The target was a DNA binding domain-containing protein of the excisionase family, from Oscillospiraceae.

Target sequence, possibly a single domain: MPDQKTILMQQLITLLTQLLALNEAEETAPAAQSDAVEMLTIKECAALVPGLSEHTIRKLALKGAVTCVRTGEGKNGKILINKESLLNYLNGVA

Starting nanobody, numbered sequentially along the chain: QVQLVESGGGLVQAGGSLRLSCAASGFTSDNYVTHWYRQAPGKEREWVAAIFSVTGKIHYADSVKGRFTISRDNAKNTVYLQMNSLKPEDTAVYYCNVDELVSGYEFDDYWGQGTQVTVSA

Folding the sequences together gives this model.
Amino acid sequence: MPDQKTILMQQLITLLTQLLALNEAEETAPAAQSDAVEMLTIKECAALVPGLSEHTIRKLALKGAVTCVRTGEGKNGKILINKESLLNYLNGVA
Amino acid sequence: QVQLVESGGGLVQAGGSLRLSCAASGFTSDNYVTHWYRQAPGKEREWVAAIFSVTGKIHYADSVKGRFTISRDNAKNTVYLQMNSLKPEDTAVYYCNVDELVSGYEFDDYWGQGTQVTVSA
Repeated sequence: MPDQKTILMQQLITLLTQLLALNEAEETAPAAQSDAVEMLTIKECAALVPGLSEHTIRKLALKGAVTCVRTGEGKNGKILINKESLLNYLNGVA
Repeated sequence: QVQLVESGGGLVQAGGSLRLSCAASGFTSDNYVTHWYRQAPGKEREWVAAIFSVTGKIHYADSVKGRFTISRDNAKNTVYLQMNSLKPEDTAVYYCNVDELVSGYEFDDYWGQGTQVTVSA
């Protein structure tokens, strides 16, 4: 039978391990923008945010105020907007 | 009419510092975002930093984090870009840009004339 000192030491190690796991998860997880890069079309961005026009989204993307990429050739390709970048911009003006 | 005037550019040796200023006038609202962009010869314009007037949020491009600091003096309606530990690759024309919120999520967009920063090896 394990004595009380052994049980208490195991409990302390368990608690310390849980505390370290919480710190590690917090440090590695909260860059939520790194988990999945969600890219939206200009039309999808406008549907996501009431009051936000496709014109405004295009202006922000083309000048580089929000992160975006172009698929295919620039003239024929779509502009894809990083969702988190757009939301961060909009939350900054609120 | 909003007008933006950049100043503070110049020639500096690598490792040196410069402070750029963007003096603004003519805003009709207190809610706007001031950006710094830069464009090196033969390259596309690159976003550098932003400061949000209402929330005070600040963002930097990865290439300048830890070296550049953006700040605002509300009394002078002026935004600064403190550039430390300058490298030759920081050589560019630096532009001040403002998005002024006018209604909902509608922005008016304004640009300054640019100021040259040259960093010699």

Every structure and binding outcome here was predicted by computer, and none was measured.

The first round changed V to R at position 54, in the binder's CDR2, where the valine only grazed target A94. The prediction was for better binding than the starting design, so R54 was carried forward. The arginine brushed target V93 and A94, and binder Y105 now leaned on V93 while binder N31 stopped doing so. A longer side chain may have reached the end of the target chain more easily, but such light contacts explained little.

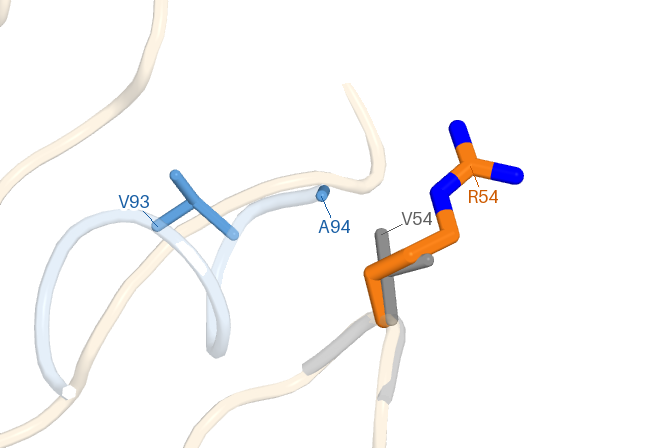
V to R at position 54 beside target V93 and A94, with the old side chain gray, the new one orange and target residues blue. These views use one predicted model apiece and draw its polar contacts as dashes; some don't hold up in repeat predictions, and the text doesn't count them.

Round two changed F to L at position 52, also in CDR2. The phenylalanine lay against target Y89, G92 and V93. This binder was predicted to hold the target far more loosely, and F52 stayed. No reliable arrangement of the complex emerged. Leucine is hydrophobic too, but it probably could not replace a broad, flat ring over the end of this helix.

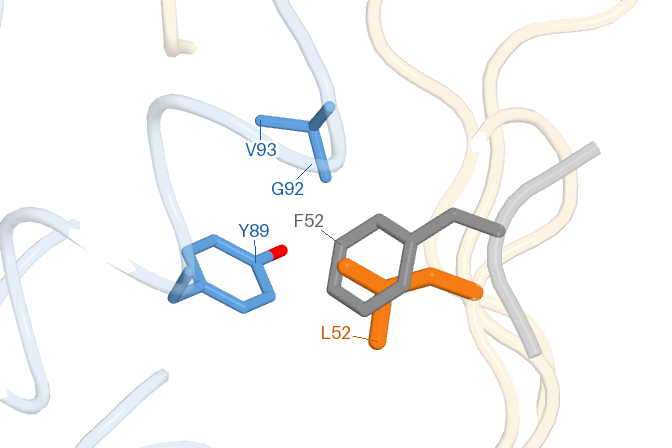
F to L at position 52, with target Y89, G92 and V93.

Next came V to I at position 33, N to Y at 97, Y to K at 105 and D to T at 109. Binder V33, in CDR1, touched target Y89. In CDR3, N97 hydrogen-bonded to target K63, D109 formed a salt bridge with it, and Y105 rested on target V49, L52, L90 and V93. Predicted affinity worsened sharply, and the set was dropped. The complex could not be modelled with confidence. Disturbing the lysine's partners and putting a charge on a hydrophobic patch were both plausible causes.

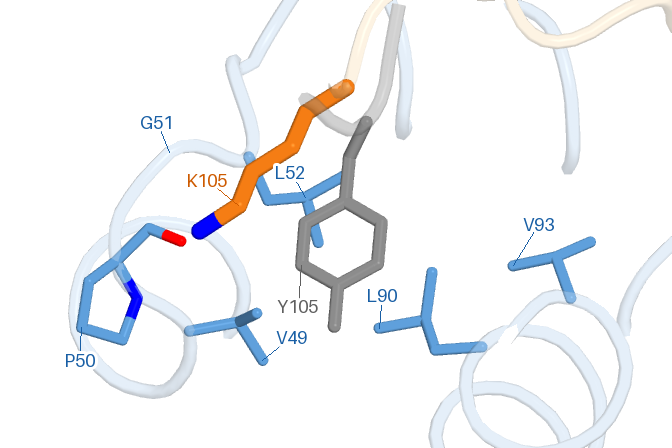
Y to K at position 105, overlaid on the earlier pose near target V49, L52, L90 and V93.

Round four combined F to I at position 52, K to L at 57, N to S at 97 and F to Y at 107. Binder F52 covered target Y89, G92 and V93, K57 skimmed G92, N97 bonded to K63, and F107, in CDR3, sat against T56, Y89 and V93. The model suggested that these strongly disfavored complex formation, and none was kept. There was no dependable structure to inspect. Losing the ring at 52 was one suspect, given round two.

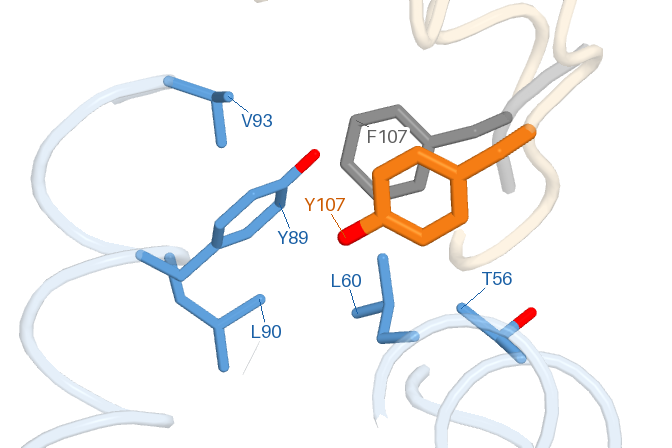
F to Y at position 107, overlaid on the earlier pose among target T56, L60, Y89, L90 and V93.

Round five made just the substitution of F to Y at position 107, the ring lying against target T56, Y89 and V93. Taken on its own, it appeared to disfavor binding heavily in the prediction, so F107 remained. The binder could not be placed reliably. Tyrosine adds only a hydroxyl, which suggested a snug, mostly nonpolar site with no room or partner for one. This substitution could have been enough to sink round four.

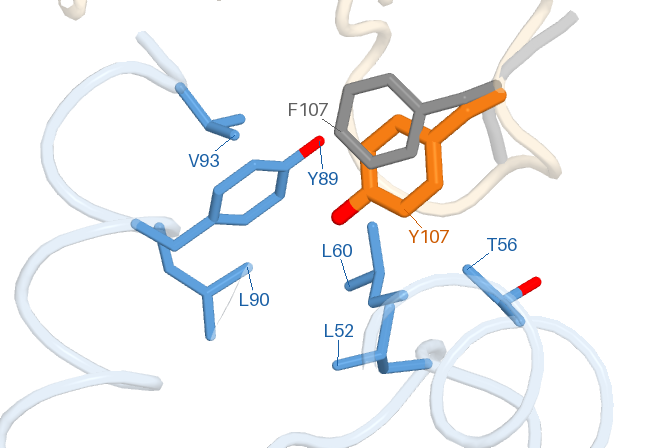
F to Y at position 107, with target L52, T56, L60, Y89, L90 and V93.

Round six paired Y to E at position 105 with D to E at 109. The tyrosine covered target V49, L52, L90 and V93, and the aspartate paired with target K63. Computed binding was much weaker than for the best design so far, and both were discarded. No trustworthy complex was found. Position 109 kept its charge, so a carboxylate on the hydrophobic patch seemed the likelier problem, although the extra length at 109 could also have mattered.

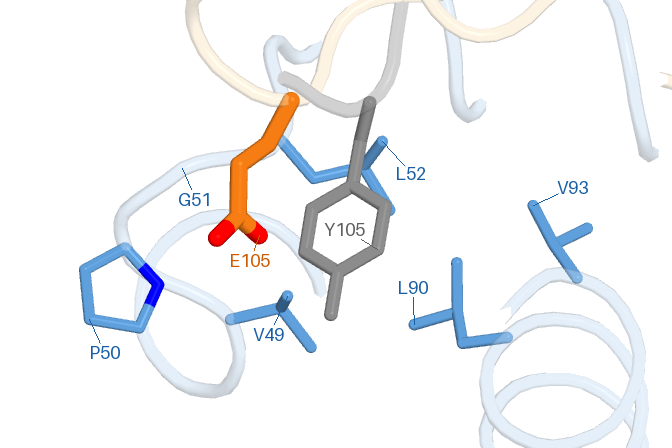
Y to E at position 105, facing target V49, L52, L90 and V93.

Round seven changed D to S at position 30 and Y to W at 105. Binder D30, in CDR1, had no lasting contact, while Y105 lay on that same patch. This binder was predicted to bind more tightly and became the best design so far.

S30 also stayed clear of the target. W105 kept target V49, L52 and L90, and exchanged V93 for G51 and A94. Binder R54 gained a hydrogen bond to the backbone of target N91, while binder N31 and T55 lost their bonds to the target backbone. The larger ring plausibly covered the patch better, but its effect was not separated from that of removing the charge at 30.

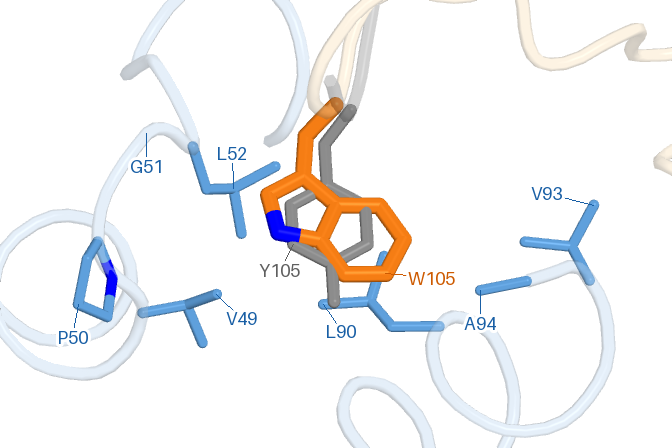
Y to W at position 105, with target V49, G51, L52, L90, V93 and A94.

Round eight brought H to R at position 35, R to K at 54, T to I at 55 and L to A at 101. Binder H35, in CDR1, touched target A65 and hydrogen-bonded to Y89. R54 bonded to the backbone of target N91 and A94, T55 rested on G92, and L101 on V93 and A94. Modelled affinity fell steeply, and the set was rejected. With no credible structure, the cause stayed open. An arginine near target K63 might have been repelled, and alanine would have offered less hydrophobic cover.

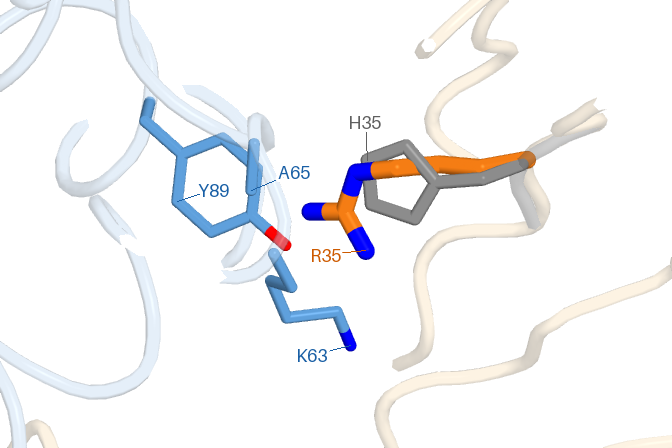
H to R at position 35, overlaid on the earlier pose near target K63, A65 and Y89.

Then came Y to V at position 32, W to N at 105, F to H at 107 and D to Q at 109. Binder Y32 grazed target V93, W105 covered the patch around L52, F107 met T56, Y89 and V93, and D109 paired with K63. By prediction, the combination greatly disfavored the complex and was set aside. No convincing placement emerged. Making both CDR3 ring positions more polar while removing a salt bridge offered several possible reasons.

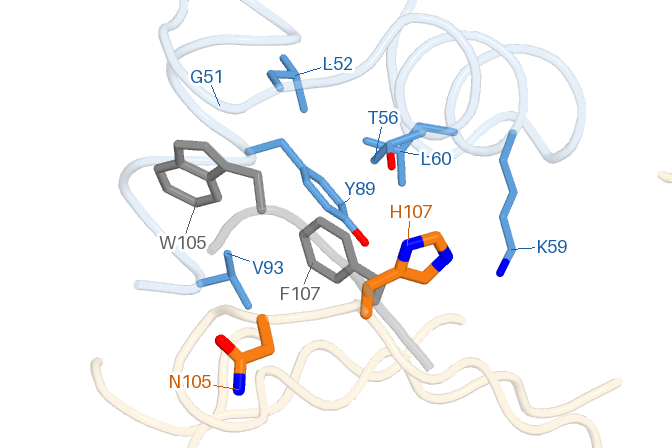
W to N at position 105 and F to H at 107, overlaid on the earlier pose near target L52, T56, Y89 and V93.

Round ten changed only W to F at position 105, where the tryptophan touched target V49, G51, L52, L90 and A94. By itself, this appeared to weaken predicted binding, so W105 stayed. The phenylalanine gave up G51 and A94 and reached target M9, I13 and V93. Binder N31 and T55 regained their bonds to the target backbone, but binder H35 lost its hold on target Y89, and binder V33 left V93. The smaller ring apparently suited the patch but seated the binder less favorably with these neighboring residues.

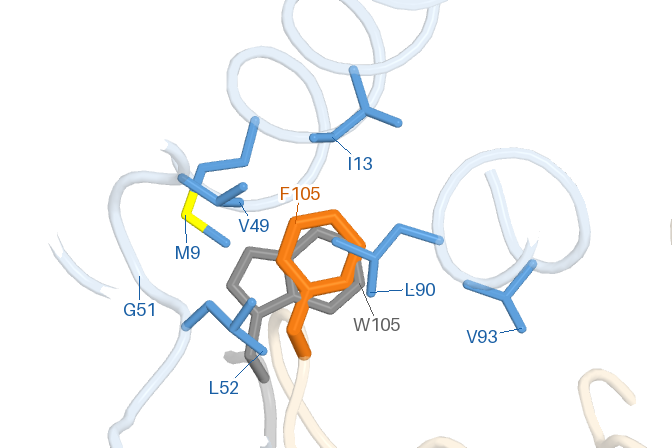
W to F at position 105, overlaid near target M9, I13, V49, L52, L90 and V93.

Round eleven combined V to I at position 102, which had no steady contact, with W to F at 105, on the hydrophobic patch. The computed verdict was weaker binding than the best design so far, and neither was adopted. Binder I102 made no steady contact either, and F105 sat much as before, touching target Q10 in place of M9. The extra bulk at 102 evidently did not make up for the ring change.

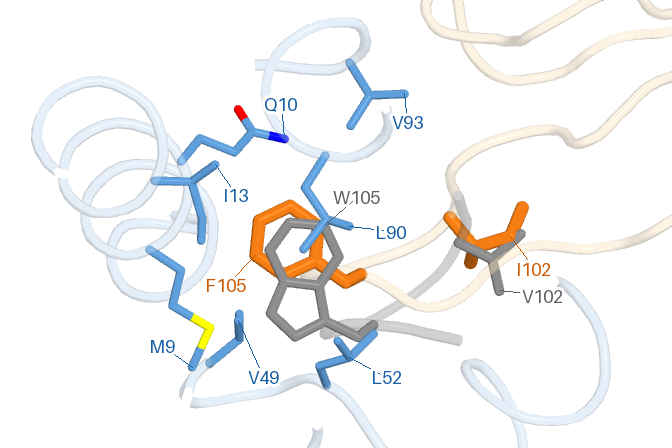
W to F at position 105 and V to I at 102, overlaid near target Q10, I13, V49, L52, L90 and V93.

Round twelve joined K to R at position 57 to W to F at 105. The lysine had no persistent partner, and the tryptophan lay on the patch around target L52. This variant was expected to bind more loosely and was not kept. Binder R57 only skimmed target N88, N91 and G92, while binder R54 lost its bond to N91. Such glancing contacts probably added too little.

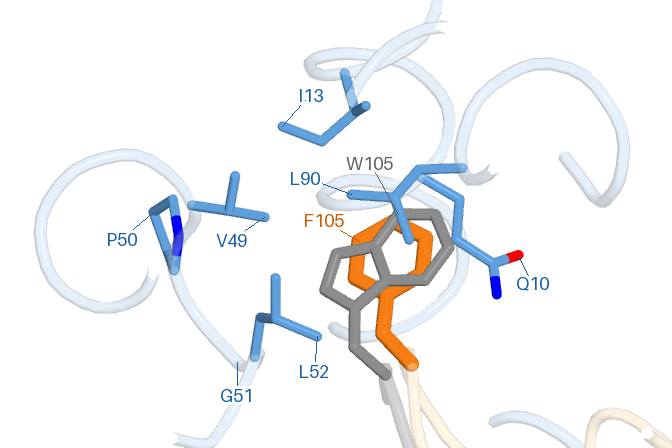
W to F at position 105, overlaid near target Q10, I13, V49, L52 and L90.

Round thirteen made N to M at position 31, R to L at 54, D to Q at 99 and D to Y at 109. Binder N31 brushed target V93 and A94, and R54 bonded to the backbone of N91 and A94. Both aspartates formed salt bridges with target K63, and D99 also bonded to Y89. Predicted affinity dropped a long way, and all were discarded. The model gave no reliable complex. Stripping the lysine of its acidic partners was a plausible cause, though leucine at 54 also lacked arginine's hydrogen-bond donors.

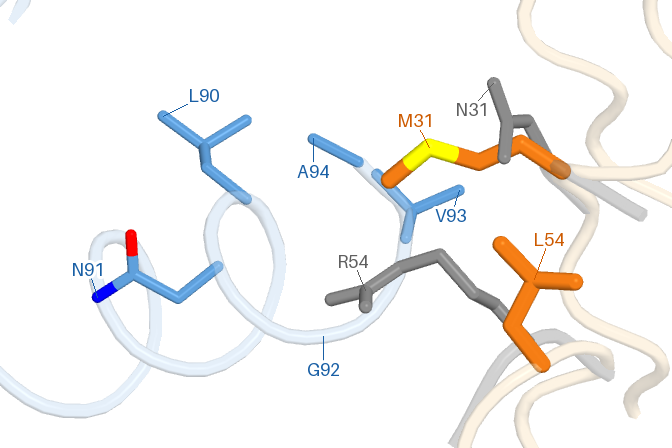
R to L at position 54 and N to M at 31, overlaid on the earlier pose near target N91, G92, V93 and A94.

Round fourteen paired W to F at position 105 with E to D at 106. The tryptophan covered its usual patch. The glutamate had bonded to target S53 and T56 at the start, but by now had no steady contact. The pair likely disfavored complex formation, according to the model, and was dropped. Binder D106 only grazed target T56, and F105 again came without the bond from binder H35 to target Y89. The shorter acid seemed to offer too little here.

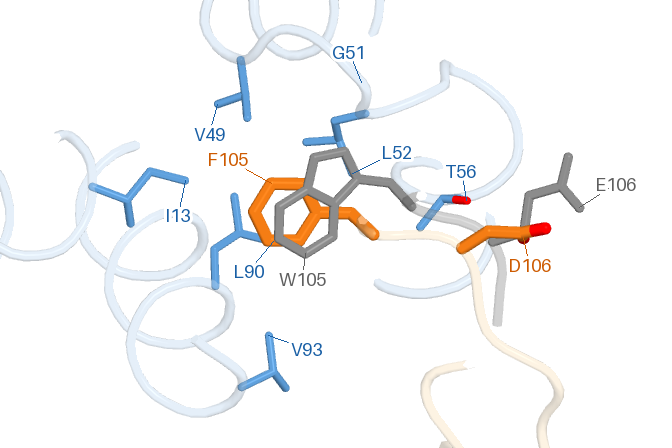
W to F at position 105 and E to D at 106, overlaid near target V49, L52, T56, L90 and V93.

Round fifteen changed V to I at position 102, S to T at 103, W to F at 105 and E to D at 106, all in CDR3. Of the old residues, only W105 touched the target consistently. Taken together, these appeared to favor binding in the prediction, and the variant became the best design so far.

Binder D106 now hydrogen-bonded to target T56, F107 gained packing against K59, and F105 covered V49, L52, L90 and V93. Binder T103 brushed target D3, and I102 stayed out of steady contact. Threonine and isoleucine both branch near the backbone and may have shaped the loop so that the aspartate could engage. T103 was the only new substitution, but I102 and D106 had never been combined, so the credit belonged to the set.

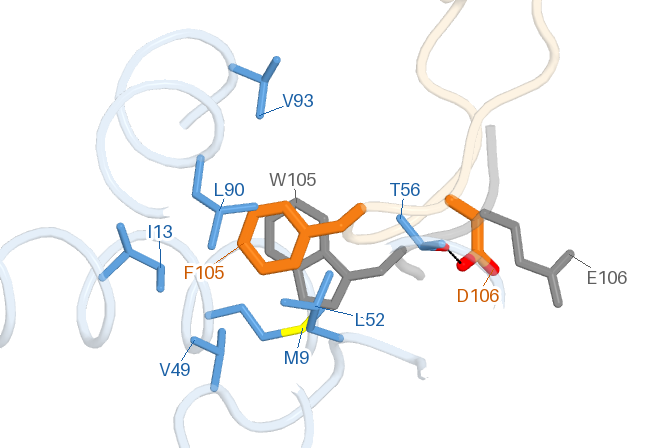
W to F at position 105 and E to D at 106, overlaid near target M9, I13, V49, L52, T56, L90 and V93.

Round sixteen changed L to D at position 101 and T to I at 103. The leucine rested on target V93, and the threonine lightly touched target D3. Binding was predicted to be far weaker than for the best design so far, which was retained. No confident structure came out. A carboxylate against valine would have been a poor match, though the loss of the hydroxyl at 103 could have contributed.

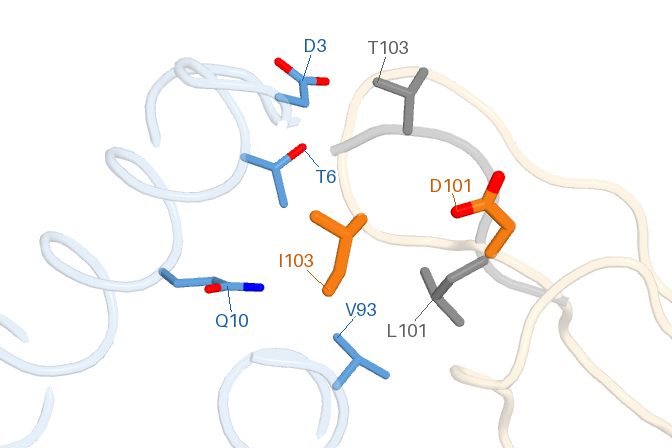
T to I at position 103 and L to D at 101, overlaid on the earlier pose near target D3, T6, Q10 and V93.

Round seventeen made H to Q at position 35, R to G at 54, N to L at 97 and G to F at 104. Binder H35 skimmed target K63, A65 and Y89, R54 bonded to the backbone of A94, N97 bonded to K63, and G104 lay just against T6 and M9. This binder was computed to bind much more loosely and went no further. Its position on the target was unresolved. Lost hydrogen bonds could have been responsible, as could a bulky ring where the loop may have needed glycine's flexibility.

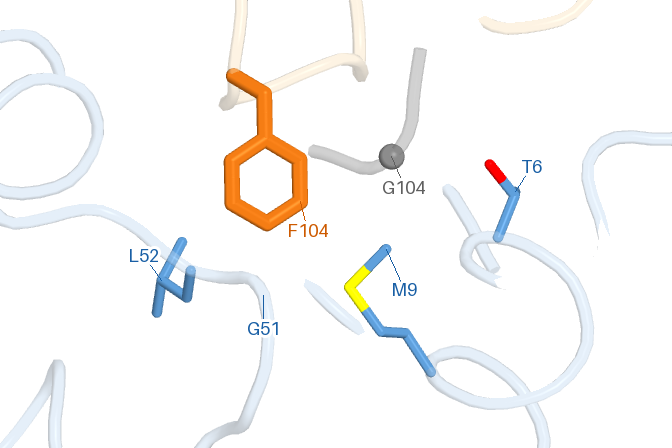
G to F at position 104, overlaid on the earlier pose near target T6, M9, G51 and L52.

Round eighteen paired T to S at position 55 with D to T at 106. Binder T55 rested on target G92 and bonded to its backbone, while D106 bonded to target T56. Predicted affinity worsened greatly, and the pair was rejected. S55 still bonded to G92, now through its own backbone too, and leaned on target V93. T106 had no steady contact, and binder R54 lost its bond to target A94. Those losses may have mattered, but they did not clearly explain so large a drop.

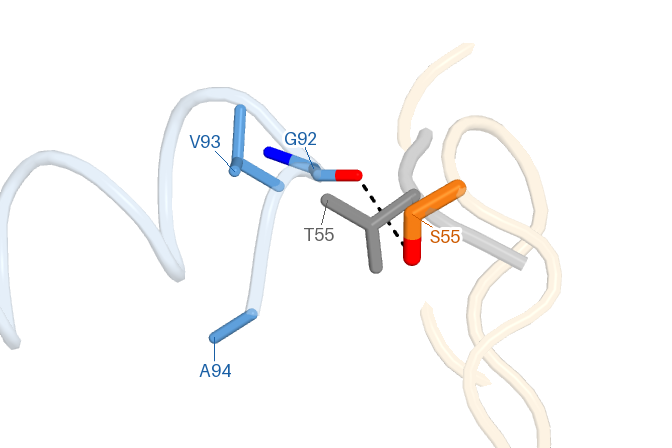
T to S at position 55, overlaid near target G92, V93 and A94.

Round nineteen changed H to S at position 35 and D to S at 109. The histidine lightly touched target K63, A65 and Y89, and the aspartate formed a salt bridge with K63. The model indicated that the pair strongly disfavored complex formation, and neither was kept. No dependable complex was obtained. Serine could not replace the charge at 109, and at 35 it may have left a gap.

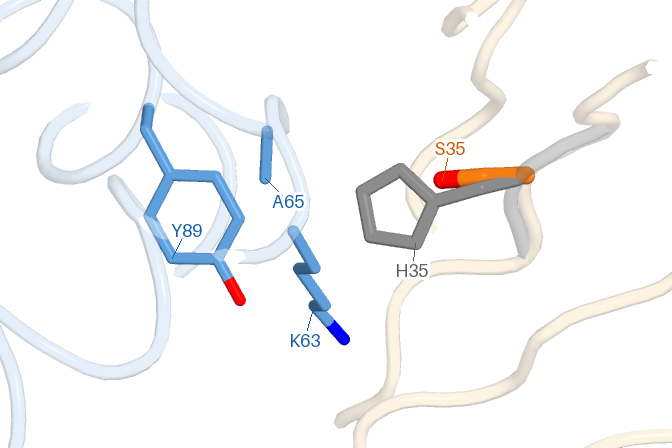
H to S at position 35, overlaid on the earlier pose near target K63, A65 and Y89.

The overall best was therefore the design from round fifteen, carrying S30, R54, I102, T103, F105 and D106. It was predicted to bind far better than the starting nanobody, with moderate confidence in the modelled interface.

Final sequence: QVQLVESGGGLVQAGGSLRLSCAASGFTSSNYVTHWYRQAPGKEREWVAAIFSRTGKIHYADSVKGRFTISRDNAKNTVYLQMNSLKPEDTAVYYCNVDELITGFDFDDYWGQGTQVTVSA

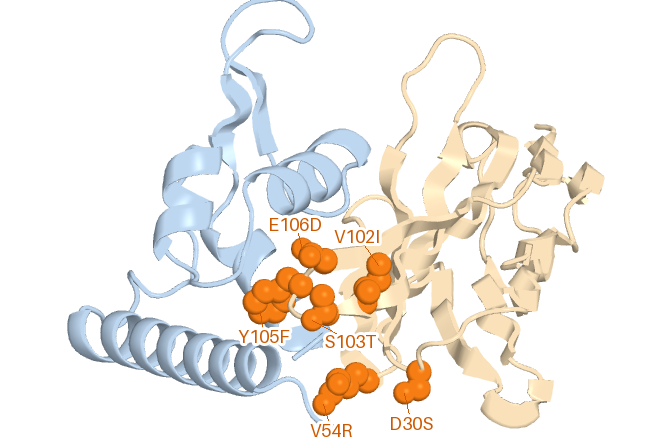
The whole final complex, with the target pale blue, the binder pale orange and side chains that differ from the start as orange spheres.

So what did this target want? The predictions favored aromatic rings at three binder positions: F52 over target Y89, G92 and V93; position 105 over V49, L52, L90 and V93; and F107, finally against T56, K59, L60 and K63. Leucine at 52 and tyrosine at 107 were each enough to cause a large predicted loss. At 105, the preferred ring depended on its neighbors, with phenylalanine overtaking tryptophan only alongside I102, T103 and D106.

The favored designs also surrounded target K63 with acidic D99 and D109, polar N97, and the framework rings Y37 and W111. Binder N31, R54 and T55 offered hydrogen bonds to the backbone at the end of the target chain, D106 bonded to target T56, and hydrophobic V33 and L101 covered target Y89 and V93.

The predictions argued for keeping charge away from binder positions 101 and 105, and for leaving the partners of target K63 intact, although those warnings came only from combined substitutions. Above all, they favored well-fitted rings on the hydrophobic surfaces, with acids beside the lysine.